# Minibinder variants against a Bro-N domain-containing protein

The target is a Bro-N domain-containing protein from unclassified Ferrovum.

Target sequence: MSNIIPFNFESHSIRVCLDETDAPWFNAKDVCGVLGYSNARKSVADHVDPEDVTKRDTLTEGGIQPTNHINESGLYALILGSNQPNAKKFKRWVNHDSTRSEGKSKTGRKSGPRT

Starting binder: SRSRRRRARIFALAIILFFFAAGNKVSRRRERGELSEDEADRLLERAARSAVDAAEREGALDEAERAIEKLREKGDGYVREMADKALREVRRRR

All structures and outcomes here are computed predictions, and no binding has been measured.

## 1. D76Q

In the starting design, the first reference, binder loop residue Asp76 lies against target Asn86, Lys88 and Lys89 and hydrogen-bonds to their backbone. D76Q is predicted to be strongly deleterious. Gln76 only rests on Lys89, suggesting that the short, negative aspartate better suits this lysine-bearing stretch.

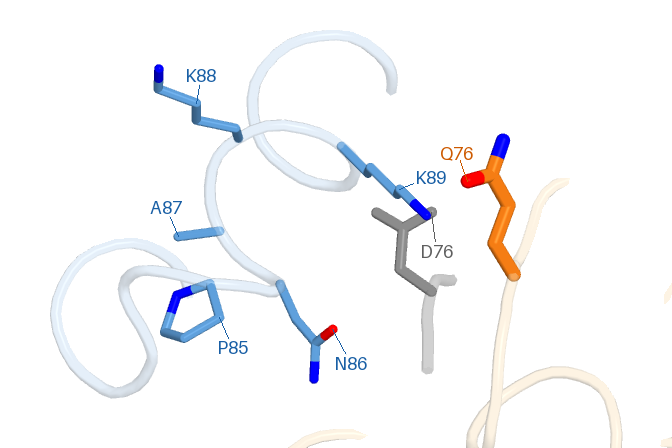
D76Q near target Asn86, Lys88 and Lys89, with the old side chain gray, the new one orange and target residues blue. Only one of the repeated predictions is pictured each time, with dashes for its possible hydrogen bonds; only those that persist from model to model count as bonds in the text.

## 2. D76L/G77L

This variant replaces binder Asp76 along with Gly77, which grazes target Asn86. The pair is predicted to be deleterious. Both leucines touch target Lys89, but the loop's hydrogen bonds disappear, as do those from binder Gly23 and Ser27 to Asn86. Nonpolar contact seems a poor substitute for them.

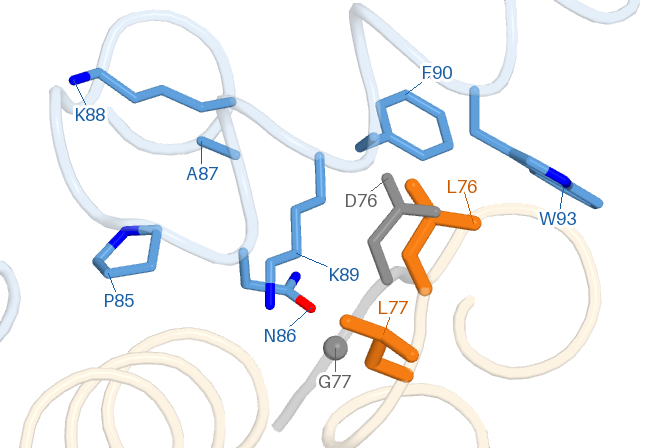
D76L/G77L beside target Asn86, Lys88 and Lys89.

## 3. L17F/F20N/S27Y

On binder helix 1, Leu17 sits among target Ile14, Val31, Val34, Leu35, Leu75 and Ile79. Binder Phe20 meets target Ile79, Ala87 and Phe90, and Ser27 hydrogen-bonds to target Asn86. The predicted effect is strongly deleterious, and the binder cannot be placed reliably. Crowding at 17 or lost hydrophobic surface at 20 could be responsible.

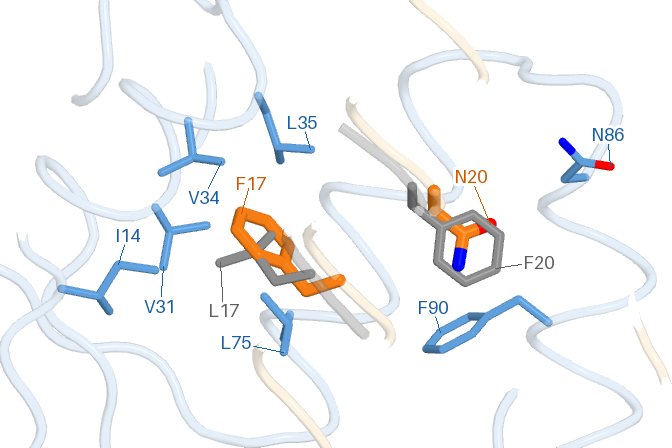
L17F/F20N with target Ile14, Val34, Leu35 and Phe90.

## 4. F18G

Binder Phe18, on helix 1, leans on target Phe9 and Glu10. Removing its side chain is predicted to be beneficial, and this variant becomes the reference. Gly18 hardly reaches the target, but the binder shifts: its helix 3 residues Ala67 and Lys70 meet target Tyr76, and Lys70 pairs with target Glu72. The bulky ring may have prevented this seating.

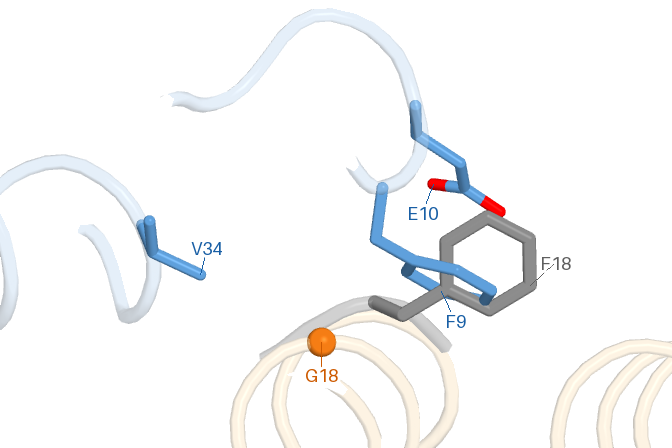
F18G near target Phe9, Glu10 and Val34.

## 5. L13A/A14K/F20V

Binder Leu13 contacts target Phe26, Glu72, Leu75 and Tyr76, while Ala14 touches target Phe7 and Phe20 touches target Ile79. Together these changes are predicted to be strongly deleterious. In a shifted pose, Ala13 keeps only Phe26, Lys14 skims target Phe9 and Ile14, and Val20 meets target Leu35 and Ile79. Lost packing and a charge on a nonpolar surface are both plausible causes.

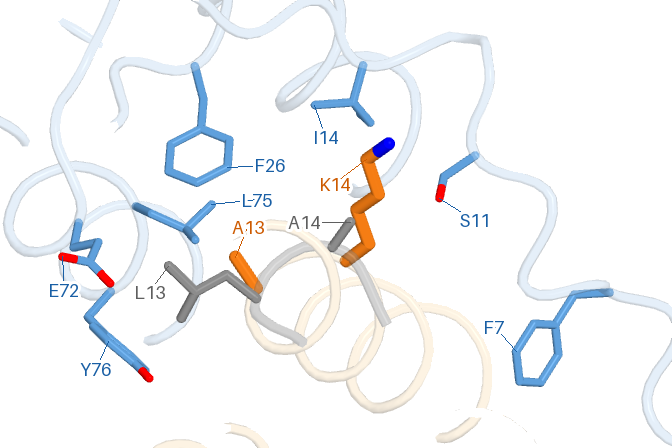
L13A/A14K among target Phe7, Phe26, Leu75 and Tyr76.

## 6. I10Q/A54R/L71D

Binder Ile10 rests on target Val16 and Pro24, and Leu71 of helix 3 on target Tyr76, Ile79 and Leu80. Binder Ala54 has no consistent partner. The variant is predicted to be strongly deleterious, with no dependable pose. Polar groups at 10 and 71 would probably be costly to bury against these hydrophobic patches.

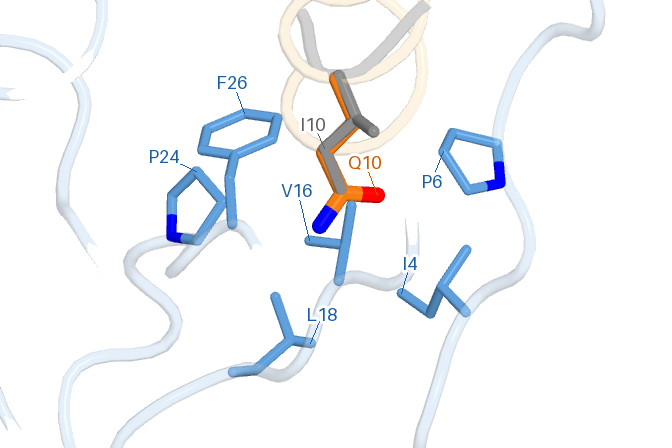
I10Q, overlaid on the earlier design's pose, near target Val16, Pro24 and Phe26.

## 7. I15Y/K25L

On binder helix 1, Ile15 touches target Phe7 and Lys25 brushes target His12. Replacing both is predicted to be deleterious. Tyr15 keeps Phe7, Leu25 gains target Phe9 and Glu10, and binder Asp76 loses a hydrogen bond to target Gln84. These contacts do not clearly explain the result.

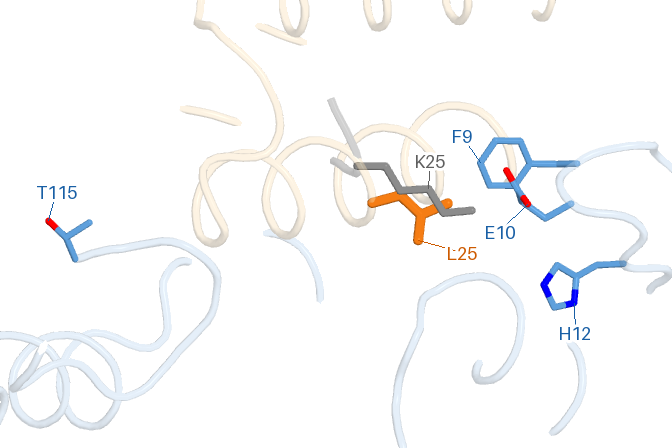
K25L beside target Phe9, Glu10 and His12.

## 8. R6N/F19I/A67F

Binder Arg6 lies on target Leu18 and forms a salt bridge with target Asp22. Binder Phe19 grazes target Phe9, and Ala67 touches target Tyr76. This combination is predicted to be strongly deleterious. Asn6 hydrogen-bonds to the Asp22 backbone, Ile19 has no regular partner, and Phe67 adds target Glu72. The lost salt bridge may matter, or Phe67 may displace binder Leu13, which leaves Tyr76.

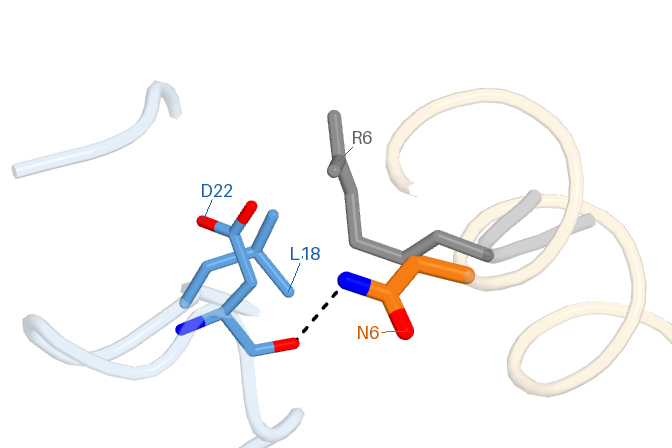
R6N with target Leu18 and Asp22.

## 9. E31R

Glu31, late in binder helix 1, makes no lasting target contact. Reversing its charge is predicted to be neutral, so the reference stands. Arg31 also finds no partner, which probably explains the indifference.

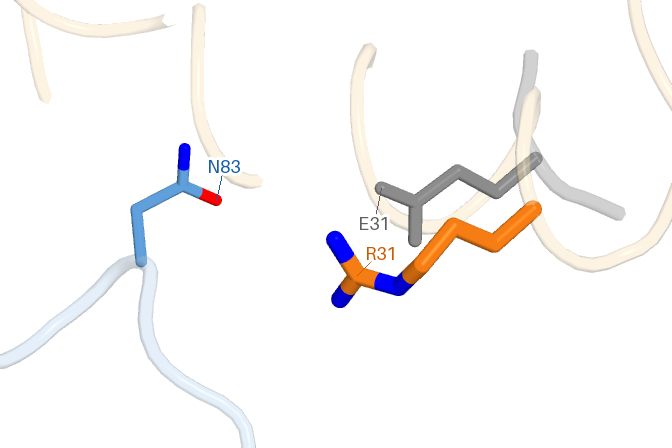
E31R near target Asn83.

## 10. R9Y/G18A/A67V

Binder Arg9 forms a salt bridge with target Glu72, Gly18 skims target Phe9 and Val34, and Ala67 meets target Tyr76. The predicted effect is neutral, and the changes are not kept. The pose shifts, with Tyr9 hydrogen-bonding to Glu72, Ala18 against Phe9 and Val67 on Tyr76. New packing may offset the missing charge pair.

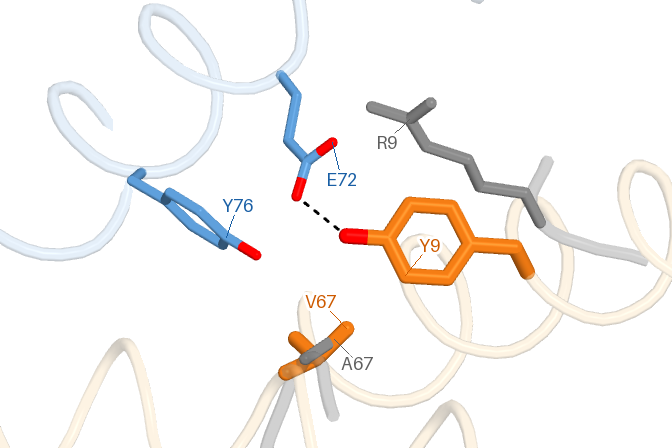
R9Y/A67V beside target Glu72 and Tyr76.

## 11. R28E/R32L

Binder Arg28 only brushes target Ser82, and Arg32 has no stable contact. This variant is predicted to be neutral and leaves the reference unchanged. Neither new residue engages the target, so both positions appear peripheral.

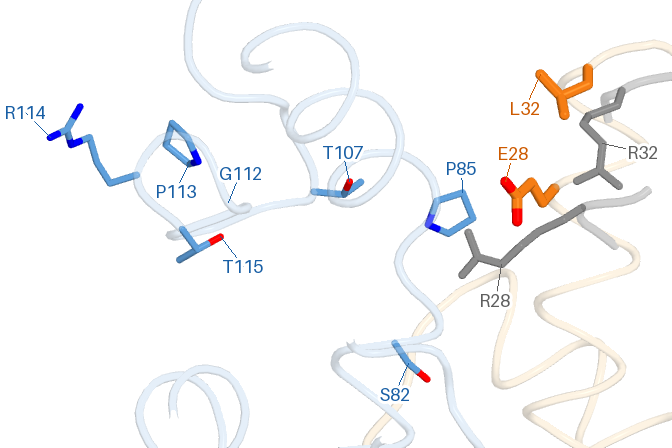
R28E/R32L near target Ser82, Pro85 and Arg114.

## 12. S50R/E81F

Neither Ser50 on binder helix 2 nor Glu81 on helix 4 holds a target contact. Changing both is predicted to be beneficial, giving a new reference. As the pose adjusts, Arg50 forms a salt bridge with target Glu10, and Phe81 settles against target Phe90, Trp93 and Val94. Either the charge pairing or the aromatic packing could supply the gain.

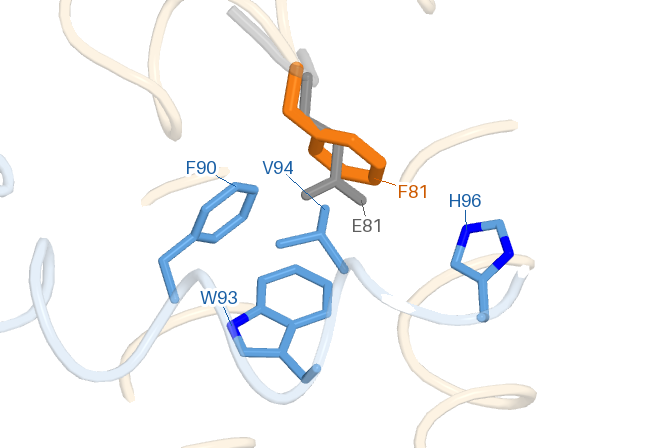
E81F near target Phe90, Trp93 and Val94, with the earlier binder overlaid on the variant's pose.

## 13. A14K/N24S

Binder Ala14 lightly touches target Phe7 and Phe9, while Asn24 hydrogen-bonds to target Ser82 and the backbone of target Leu35. The pair is predicted to be strongly deleterious. Ser24 trades those bonds for contact with target Gln84, Lys14 grazes target Ile14, and binder Ile10 and Phe11 slip off Phe7. Serine may be too short, and lysine again seems mismatched to its nonpolar surroundings.

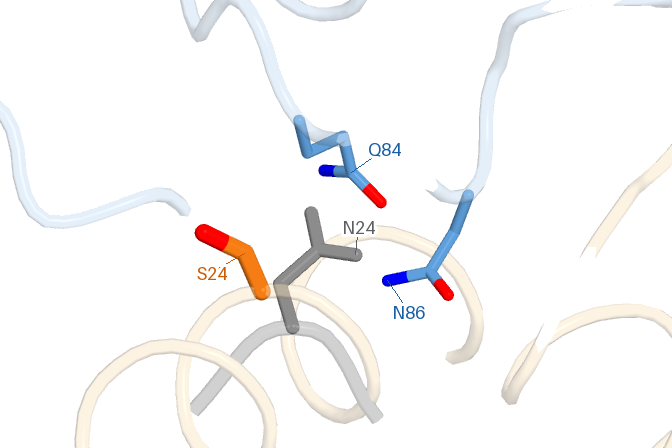
N24S near target Gln84 and Asn86, with the earlier binder overlaid on the variant's pose.

## 14. A21Y/S27N/R50N

Binder Ala21 touches target Val34, Ser27 hydrogen-bonds to target Asn83, and Arg50 pairs with target Glu10. A strongly deleterious effect is predicted. Tyr21 adds target His12 and Asn27 meets target Phe90, but Asn50 has no partner and binder Asn24 loses its bond to target Leu35. The lost salt bridge may contribute, as may tyrosine's bulk shifting the binder.

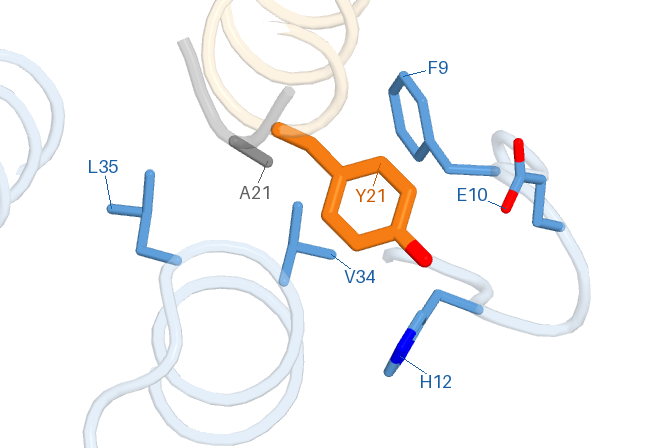
A21Y among target His12, Val34 and Leu35.

## 15. K74R

Lys74, on binder helix 3, lies against target Leu80. K74R is predicted to be neutral and is not carried forward. Arg74 makes the same contact, presumably because either aliphatic stem can cover the leucine.

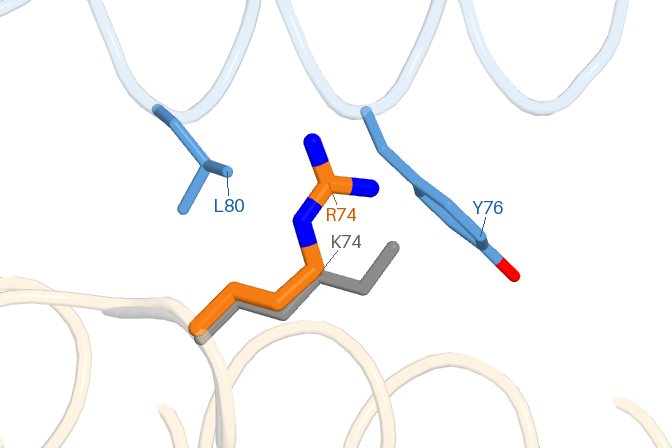
K74R beside target Tyr76 and Leu80.

## 16. I10L/N24E/K25T

Binder Ile10 contacts target Phe7, Val16 and Pro24, Asn24 bonds to target Leu35 and Ser82, and binder Lys25 is unengaged. The variant is predicted to be strongly deleterious. Leu10 exchanges Val16 for target Phe26, Thr25 stays free, and Glu24 loses the hydrogen bonds. Glutamate's side chain cannot donate to a backbone carbonyl, making it a likely but unisolated cause.

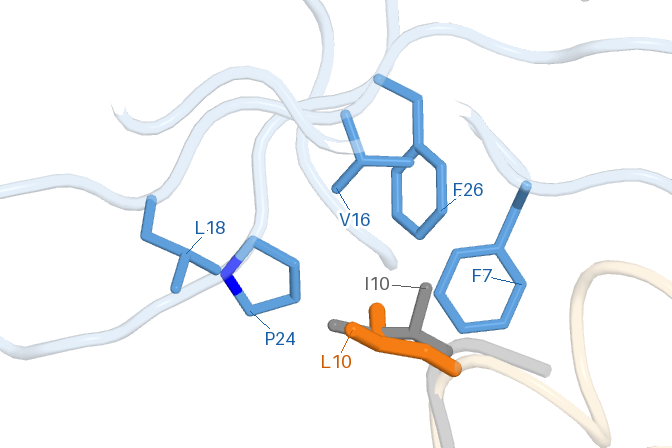
I10L with target Phe7, Val16, Pro24 and Phe26.

## 17. A14V/A21G/S27Q

Binder Ala14 skims target Phe7 and Phe9, Ala21 rests on target Val34, and Ser27 bonds to target Asn83. These changes are predicted to be beneficial and enter the reference. Val14 fits against target Phe7 and Ile14, while Gly21 and Gln27 make only glancing contacts. Better hydrophobic filling at 14 is a reasonable explanation, though no variant tests it alone.

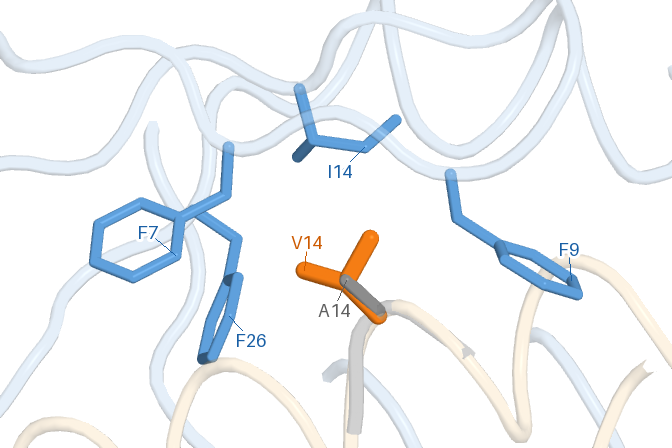
A14V among target Phe7, Phe9, Ile14 and Phe26.

## The final design and what the target wants

The best design carries A14V/F18G/A21G/S27Q/S50R/E81F. It is predicted to be far better than the start, with a confidently modelled interface.

Final binder: SRSRRRRARIFALVIILGFFGAGNKVQRRRERGELSEDEADRLLERAARRAVDAAEREGALDEAERAIEKLREKGDGYVRFMADKALREVRRRR

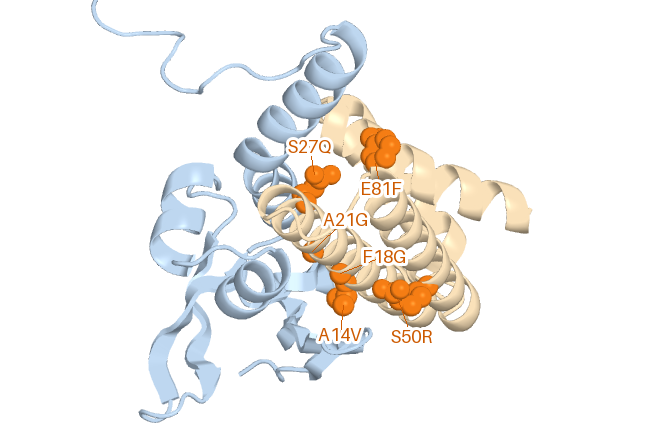
The final complex, with the target pale blue, the binder pale orange and side chains that differ from the start as orange spheres.

The predictions favor a hydrophobic face on binder helix 1, where Ile10, Leu13, Val14, Leu17 and Phe20 cover the target surface around Phe7, Ile14, Phe26, Leu75 and Ile79. Small residues suit binder positions 18 and 21. Binder Leu71 extends the nonpolar contact to target Tyr76 and Leu80, and an aromatic at 81 reaches target Phe90.

Around this core, the predictions favor binder arginines at 6 and 50, opposite target Asp22 and Glu10, and Asn24 for its hydrogen bonds. Binder Asp76 is preferred at least in the starting pose.

They disfavor lysine at binder position 14, polar residues in the hydrophobic core, large rings at 18 or 21, and serine or glutamate at 24. Of these preferences, only those at 18 and 76 rest on single changes, and the others are inferred from combined variants.